# Fitting an antibody to the helical face of a HigB toxin

How does an antibody grip a surface where oily and charged side chains lie side by side? Covering nonpolar atoms releases water and usually favors association, but covering a charge is costly unless the binder supplies a partner for it. A helical face of this HigB family toxin, from a type II toxin-antitoxin system of the Cyanobacteriota/Melainabacteria group, poses that problem.

The target sequence is: MEIINETELHSFAKKHSNARKALANWFDITSAAAWKSFAEVRETFRSADYVKQQVVFDIGGNNIRLISSIDCAAQRVYVLEVMTHADYDRWKA

The starting antibody Fv is: VH: EVQLVESGGGLVQPGGSLRLSCAASGFTVSKYRIHWVRQAPGKGLEWVASIRALFGLIYYADSVKGRFTISADTSKNTAYLQMNSLRAEDTAVYYCARGGGGYDTVNTLFYWGQGTLVTVSS VL: DIQMTQSPSSLSASVGDRVTITCRASQSISNYLAWYQQKPGKAPKLLIYSASTLQSGVPSRFSGSRSGTDFTLTISSLQPEDFATYYCQQGYTDYLTFGQGTKVEIK

This is the structural model for those sequences.
Amino acid sequence: MEIINETELHSFAKKHSNARKALANWFDITSAAAWKSFAEVRETFRSADYVKQQVVFDIGGNNIRLISSIDCAAQRVYVLEVMTHADYDRWKA
Amino acid sequence: EVQLVESGGGLVQPGGSLRLSCAASGFTVSKYRIHWVRQAPGKGLEWVASIRALFGLIYYADSVKGRFTISADTSKNTAYLQMNSLRAEDTAVYYCARGGGGYDTVNTLFYWGQGTLVTVSS
Amino acid sequence: DIQMTQSPSSLSASVGDRVTITCRASQSISNYLAWYQQKPGKAPKLLIYSASTLQSGVPSRFSGSRSGTDFTLTISSLQPEDFATYYCQQGYTDYLTFGQGTKVEIK
């Protein structure tokens, strides 16, 4: 998959040093993936969720939520927002 | 094609400073882990430092910690090694190398530059 | 710090010989071990990564194996271009360490 808007990853990692390795790991796994559907996303990331027509990844042992839009036909993942678990609970509401 | 080109080596006195550059082409320098590895004349390989600028990940060997600073400038697609308080034992050929694209290969050195010689001598 | 103990430090061999170089880690490193070849005046070149995976463009006479913390590089039939120094390297931690090297010389 091609990852779009990776500056969101950089900005969150700059503010949250404990997230850096987890975000790097997510980036590497996702860059190597060739997902054709959300079912394949969940085969790769079992905790991934489909909410408000977006894919939400649970990263860093449930501490981080990465909100994305995935275009399987274009083989692209758009990083929309990276947030803490607490902020995600407000976003979901 | 992936290429790495080191520059900035030379002769410097003990206690002096020198900045090495690693100009990258064929990939975006911030997305990969960049390593500096040195080799003293007639000796083996010694890892010095690593950076993955996209995620702010930086690591140093104990022998250089506090004296050397690794950095990257994404606009120039170049990594740097700032070497301060240089000692005779820092005399070596300095290589930059690129890690793999997977989590399990970030610390495997797939591509190497040609090296640049640093000599620390009175 | 993870120490990599490589043996032998040097060996002499003839073209066509089977050559075996070993590397022992001071603790478990899983399969995060790479082998490099270096010729005089040149940068090292990756041969094998993940203990046993052959890098693209490397001849099939090179192979790697693992038994616990013991790792082996094997050259099945030594060629003239294989006379070089070989290094193992662990990448399990973010603080990389190399073996001291094995020089393979013509007899």
């Amino acid at each position: 998959m091609e990852i779009i808007n990776e500056t969101e990853l950089h900005s969150f990692a700059k503010k949250h040093s404990n997230a850096r390795k987890a975000l790097a790991n997510w980036f590497d796994i996702t860059s190597a993936a060739a997902w054709k559907s959300f079912a394949e996303v969940r085969e790769t990331f079992r905790s991934a969720d489909y909410v408000k027509q977006q894919v939400v990844f649970d990263i860093g042992g449930n501490n981080i939520r990465l909100i994305s839009s995935i275009d399987c036909a274009a083989q692209r993942v758009y990083v929309l927002e990276v947030m803490t678990h607490a902020d995600y609970d407000r976003w979901k509401a | 094609e992936v290429q790495l080109v080191e520059s900035g080596g030379g002769l410097v006195q003990p206690g002096g400073s020198l900045r090495l550059s690693c100009a990258a082409s064929g990939f975006t320098v911030s997305k990969y882990r960049i390593h500096w590895v040195r080799q003293a004349p007639g000796k083996g390989l010694e890892w010095v430092a690593s950076i993955r600028a996209l995620f702010g990940l930086i690591y140093y060997a104990d022998s250089v910690k506090g004296r050397f600073t690794i950095s990257a400038d994404t606009s120039k697609n170049t990594a740097y090694l700032q070497m301060n308080s240089l000692r005779a034992e820092d005399t070596a050929v300095y290589y930059c190398a690129r890690g793999g694209g997977g989590y399990d290969t970030v610390n495997t050195l797939f591509y190497w530059g040609q090296g640049t010689l640093v000599t620390v001598s009175s | 710090d993870i120490q990599m103990t490589q043996s032998p430090s040097s060996l002499s061999a003839s073209v066509g010989d089977r050559v075996t170089i070993t590397c022992r880690a001071s603790q478990s490193i899983s399969n995060y071990l790479a082998w490099y070849q270096q010729k005089p005046g040149k940068a090292p070149k990756l041969l094998i990564y993940s203990a046993s995976t052959l890098q693209s463009g490397v001849p099939s006479r090179f192979s790697g194996s693992r038994s616990g913390t013991d790792f082996t590089l094997t050259i099945s039939s030594l060629q003239p271009e294989d006379f070089a120094t070989y290094y193992c390297q662990q990448g399990y931690t973010d603080y990389l360490t190399f073996g001291q090297g094995t020089k393979v010389e013509i007899k």

All structures and binding outcomes here are computed by a model, and none is measured. Numbering runs sequentially along each chain. Antibody residues are marked heavy-chain or light-chain, and unmarked residues belong to the target. Each round edits the parent, meaning the best design so far.

## The CDR-H2 tip

Round 1. Is heavy-chain G56R likely to harm binding?

Result: No, it is predicted to be neutral, and the parent stays. The glycine makes a backbone hydrogen bond to R20. Arginine keeps that bond and lies against H10, K14 and R20, but brings its positive charge close to that of R20. Repulsion may cancel what the added contact offers.

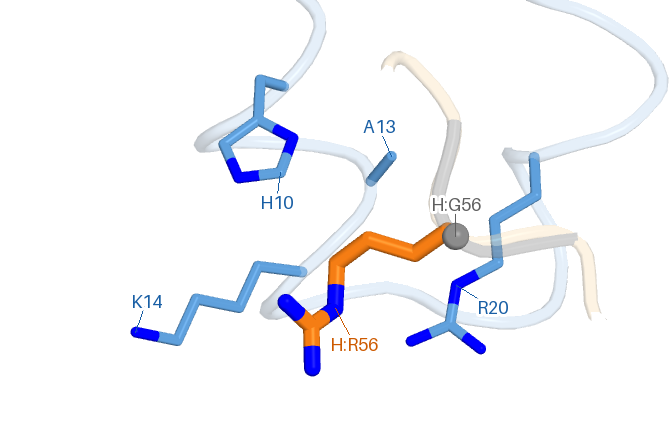
Heavy-chain G56R beside H10, A13, K14 and R20, with the old side chain gray, the new one orange and target residues blue. In every panel, a dashed line is a polar contact in that particular model; the description keeps to bonds found in a majority of the models.

Round 2. Is predicted binding preserved with heavy-chain G56F?

Result: Preserved and greatly improved, so this becomes the parent. The backbone hydrogen bond to R20 is no longer seen, but the ring rests against H10, A13, K14 and R20. Lysine and arginine have long hydrocarbon stems beneath their charges, and phenylalanine probably covers these without the repulsion that arginine brings.

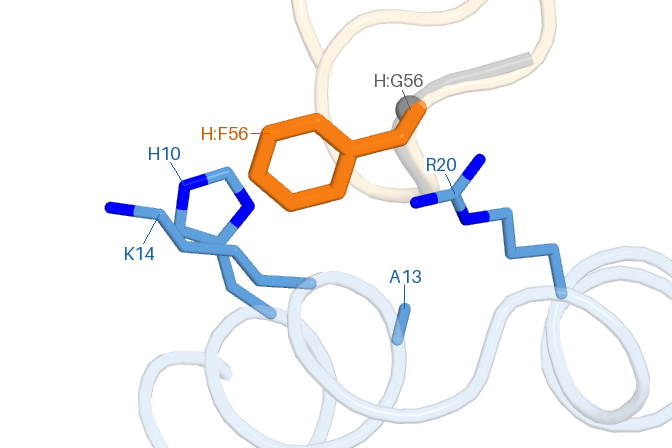
Heavy-chain G56F with H10, A13, K14 and R20.

## CDR-H3 and the light-chain loops

Round 3. Gain, loss or no change from heavy-chain G101H with light-chain D94Y?

Result: A large predicted loss, and neither edit is kept. In the parent, heavy-chain G101 grazes D28 and light-chain D94 forms a salt bridge with K21. The variant cannot be placed reliably on the target. Histidine may crowd the loop, and tyrosine gives up the charge that pairs with K21, but their effects cannot be separated.

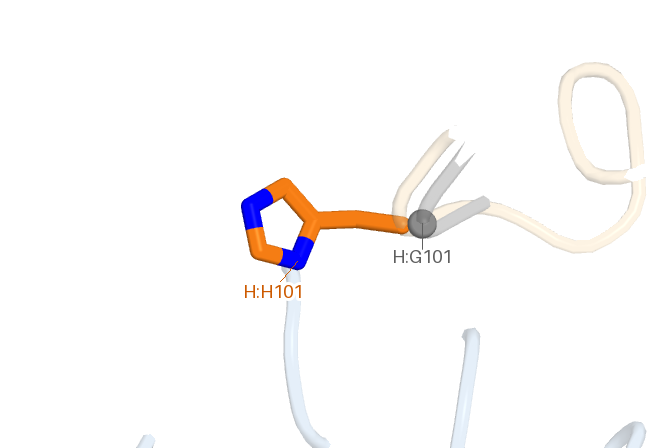
Heavy-chain G101H, with no target residue near enough to draw.

Round 4. Should light-chain N31S be considered a downgrade?

Result: No, it is a lateral move in predicted binding, and the parent stands. Neither asparagine nor serine at this CDR-L1 position makes lasting contact with the target, which fits the indifferent outcome.

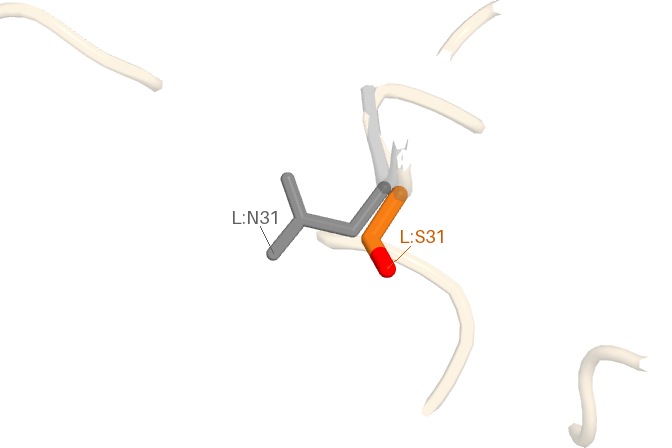
Light-chain N31S, with no target residue close enough to show.

## The CDR-H2 loop from base to tip

Round 5. Is heavy-chain R52Y bad news for binding?

Result: No, predicted binding rises, and the edit joins the parent. Arginine forms a salt bridge with D28. Tyrosine instead hydrogen-bonds to D28 and lies against both it and A24. Nearby, heavy-chain Y103 gains contact with D28 and I29, and heavy-chain V106 with D28. An exposed salt bridge competes with water, so a polar bond combined with closer packing may be worth more.

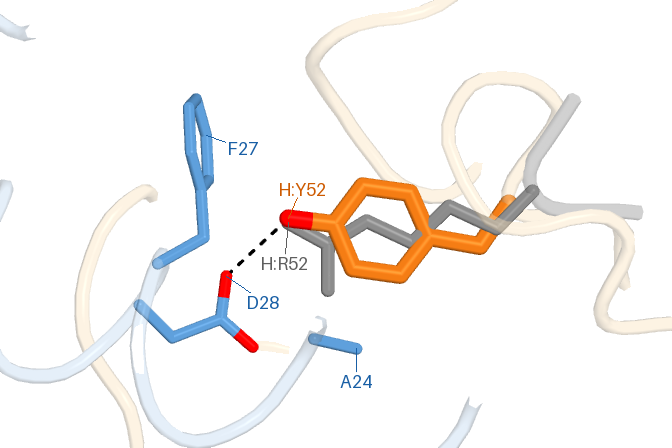
Heavy-chain R52Y with A24, F27 and D28.

Round 6. Is heavy-chain F55H likely to be harmful?

Result: Yes, the model finds it very harmful, and the phenylalanine stays. That ring nestles among L9, L23, A24 and F27, a wholly nonpolar patch. With histidine, no dependable binding arrangement emerges. Its polar nitrogens would probably shed water here without finding hydrogen-bond partners.

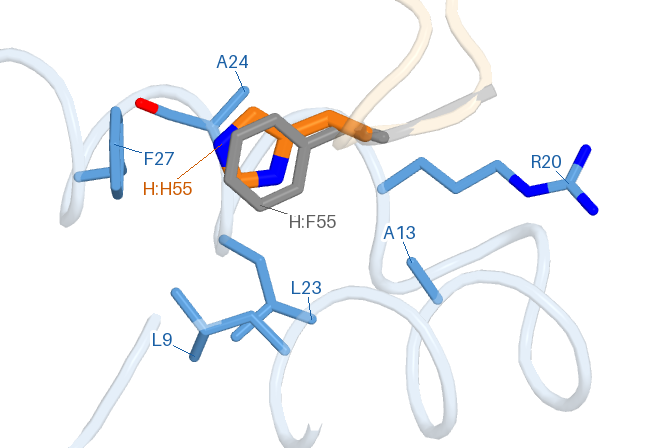
Heavy-chain F55H, laid onto the parent's pose, with L9, A13, R20, L23, A24 and F27.

Round 7. Is predicted binding preserved with heavy-chain F56G?

Result: No, it is reduced, and the parent is retained. The ring's contacts with H10, A13, K14 and R20 shrink to a faint touch on R20, and heavy-chain L54 loses its packing against H10. This reversal of round 2 suggests that the ring both covers the target and steadies its neighbor.

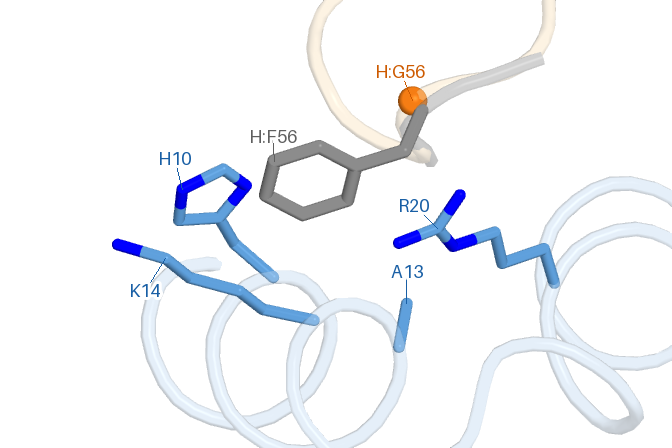
Heavy-chain F56G with H10, A13, K14 and R20.

Round 8. Gain, loss or no change from heavy-chain Y52N/F56W?

Result: A large computed loss, so both edits are dropped. Tryptophan covers the same residues as phenylalanine and adds hydrogen bonds to H10 and R20. Asparagine, however, loses the tyrosine's hold on A24 and D28, while heavy-chain Y103 and V106 also let go of D28. The contacts point toward the shorter asparagine as the cause, but tryptophan is not tested alone.

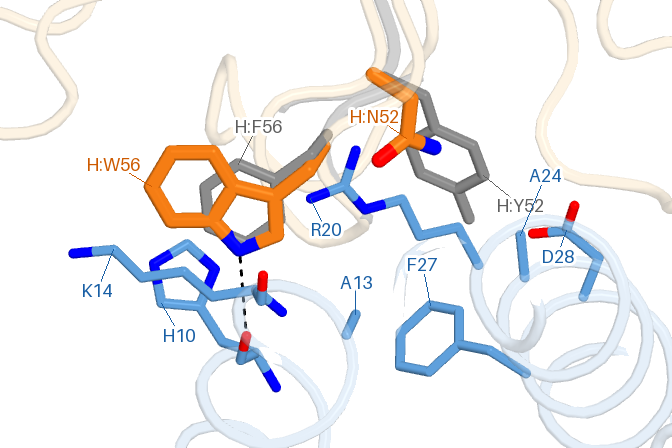
Heavy-chain Y52N/F56W with H10, A13, K14, R20, A24, F27 and D28.

## Around target D28

Round 9. Is heavy-chain R33Y/G102S a downgrade from the parent?

Result: No, predicted binding is about level, and the parent remains. Heavy-chain position 33 has no stable target contact with either side chain, and serine skims D28 and A32 just as glycine does. Heavy-chain K31 gains contact with F27 while heavy-chain Y103 loses it with D28, shifts that may offset each other.

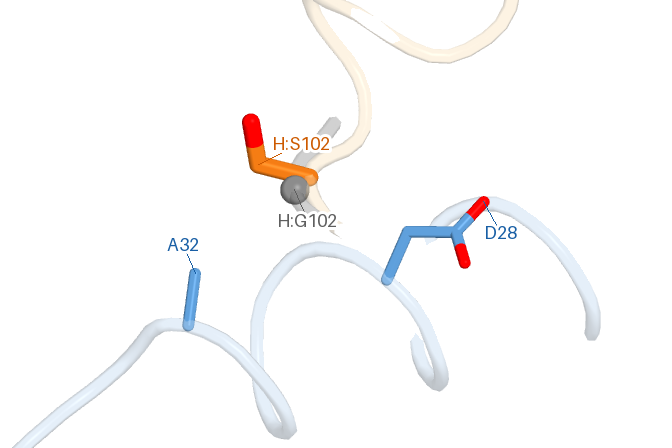
Heavy-chain G102S with D28 and A32.

Round 10. Does heavy-chain Y52H/G102A spell bad news?

Result: Yes, predicted binding suffers, and the pair is set aside. Histidine only brushes A24 and D28 and lacks the tyrosine's hydrogen bond. Alanine keeps the glycine's light touch on D28 and A32. Heavy-chain K31 and Y103 shift as in the neutral round 9, so the histidine's shorter reach is the likelier cause, though it is not isolated.

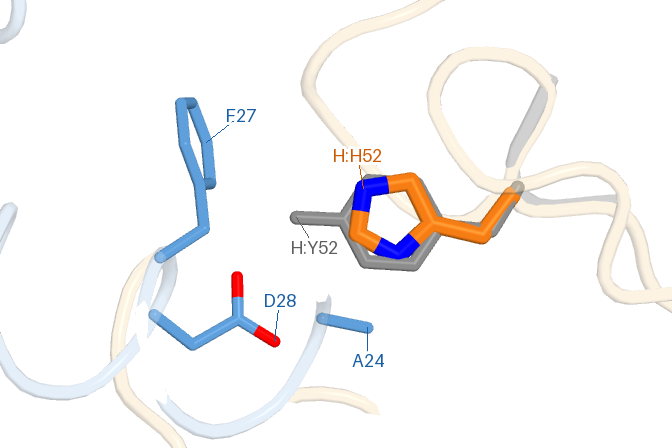
Heavy-chain Y52H with A24, F27 and D28.

## The R20–K21 edge and the surrounding loops

Round 11. Is heavy-chain L57Y likely to hurt binding?

Result: Yes, the predicted harm is large, and leucine stays. Leucine lies against both R20 and K21, whereas tyrosine keeps only K21. A salt bridge appears between heavy-chain R33 and D28 without rescuing the design. A compact, branched side chain seems to fit these basic residues' stems better than a long, flat ring.

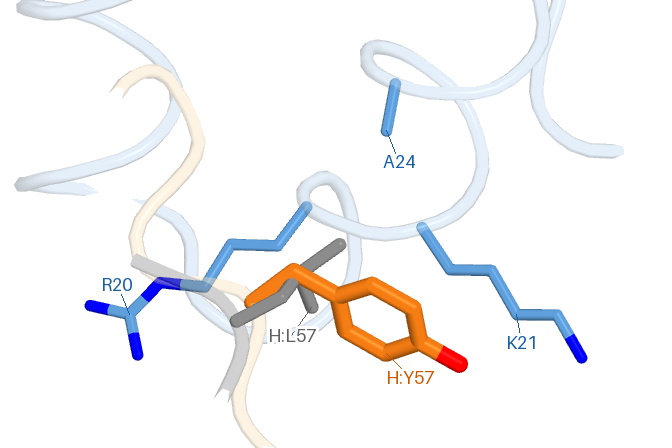
Heavy-chain L57Y with R20, K21 and A24.

Round 12. Is computed binding preserved with light-chain Y32R/L96P?

Result: Preserved and improved, and both edits enter the parent. Neither position holds a steady contact with the target before or after, but heavy-chain R33 gains a salt bridge with D28. The edits may act indirectly by adjusting the loops or the pairing of the chains. Neither can be credited alone, and the same bridge accompanies a loss in round 11, so the contacts leave the gain partly unexplained.

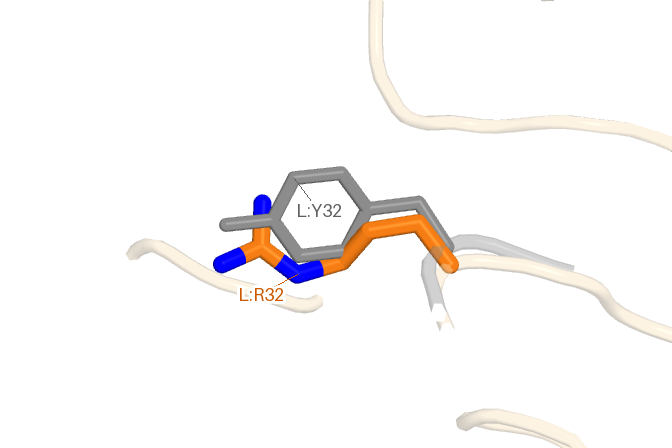
Light-chain Y32R, with no target residue within drawing range.

Round 13. Gain, loss or no change from heavy-chain L57N/Y103F?

Result: A large modelled loss, leaving the parent in place. There, the leucine meets R20 and K21, and the tyrosine meets D28 and I29. The variant yields no trustworthy pose to compare. Asparagine makes a nonpolar contact polar and phenylalanine removes a hydroxyl, and this round cannot divide the blame.

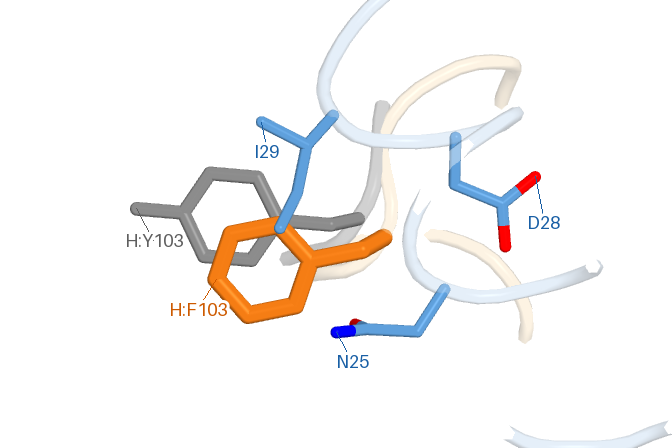
Heavy-chain Y103F, superposed on the parent's pose, with N25, D28 and I29.

Round 14. Does heavy-chain L57D count as a downgrade?

Result: Yes, a large one in the prediction, and it is not kept. Despite the positive charges on R20 and K21, aspartate forms no lasting contact with the target. Heavy-chain K31 also loses its packing against E6, and heavy-chain Y59 against K21. Together with the tyrosine result, this suggests that the position needs nonpolar bulk of the right shape more than a complementary charge.

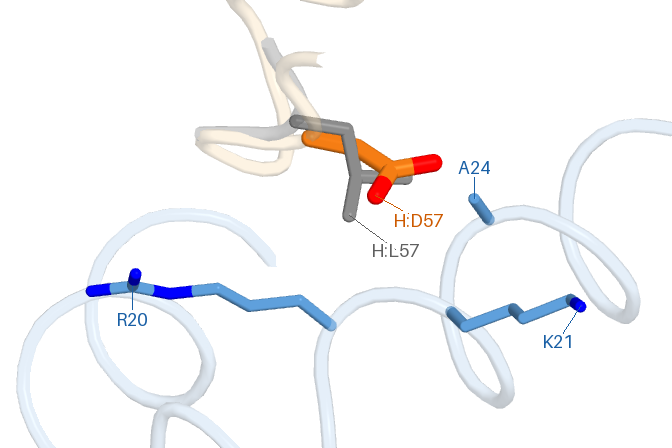
Heavy-chain L57D with R20, K21 and A24.

Round 15. Is heavy-chain Y103A bad news for binding?

Result: No, the forecast is neutral, and the parent is unchanged. Alanine still touches D28 and I29, so the tyrosine's ring and hydroxyl appear dispensable. That makes heavy-chain L57N the stronger suspect in round 13.

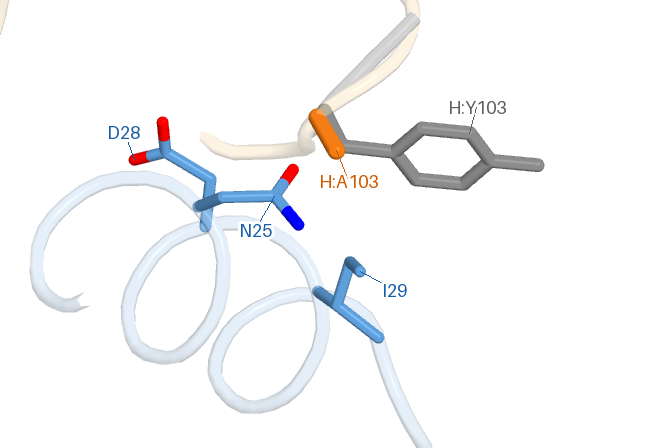
Heavy-chain Y103A with N25, D28 and I29.

## The whole interface

Which design is best overall? It is the parent from round 12, carrying heavy-chain R52Y/G56F and light-chain Y32R/L96P. Its interface is modelled with confidence, and its predicted binding is far better than that of the starting antibody.

Its sequence is: VH: EVQLVESGGGLVQPGGSLRLSCAASGFTVSKYRIHWVRQAPGKGLEWVASIYALFFLIYYADSVKGRFTISADTSKNTAYLQMNSLRAEDTAVYYCARGGGGYDTVNTLFYWGQGTLVTVSS VL: DIQMTQSPSSLSASVGDRVTITCRASQSISNRLAWYQQKPGKAPKLLIYSASTLQSGVPSRFSGSRSGTDFTLTISSLQPEDFATYYCQQGYTDYPTFGQGTKVEIK

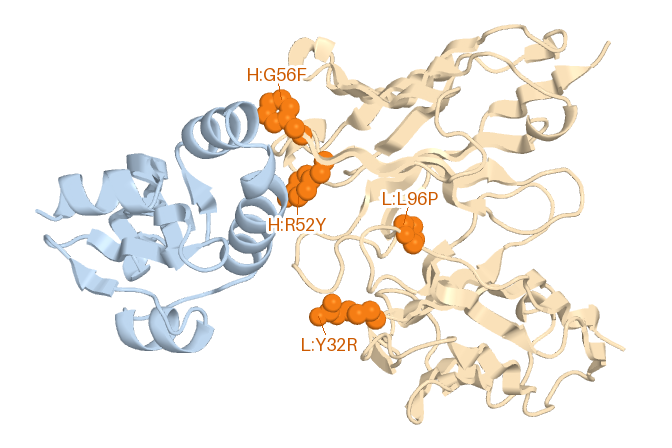
The final complex, with the target pale blue, the antibody pale orange and the side chains that differ from the start as orange spheres.

What does this target want from a binder? The predictions favor an interface carried by CDR-H2. They favor a nonpolar ring at heavy-chain 55 for the L9, L23, A24 and F27 patch, an uncharged aromatic at heavy-chain 56 across H10, A13, K14 and R20, and leucine at heavy-chain 57 against R20 and K21. At heavy-chain 52 they favor tyrosine, which can both cover A24 and hydrogen-bond to D28.

Around this core, heavy-chain L54 meets E6, H10 and F27, and salt bridges join heavy-chain K31 to E6, heavy-chain R33 to D28 and light-chain D94 to K21, although none of these is tested alone. Heavy-chain 103 and light-chain 31 tolerate smaller side chains.

The predictions argue against histidine at heavy-chain 55, glycine or arginine in place of the ring at heavy-chain 56, and tyrosine or aspartate at heavy-chain 57. Less firmly, they discourage shorter polar residues at heavy-chain 52. Even beside this target's charges, they tend to favor a close nonpolar fit over charge matching alone.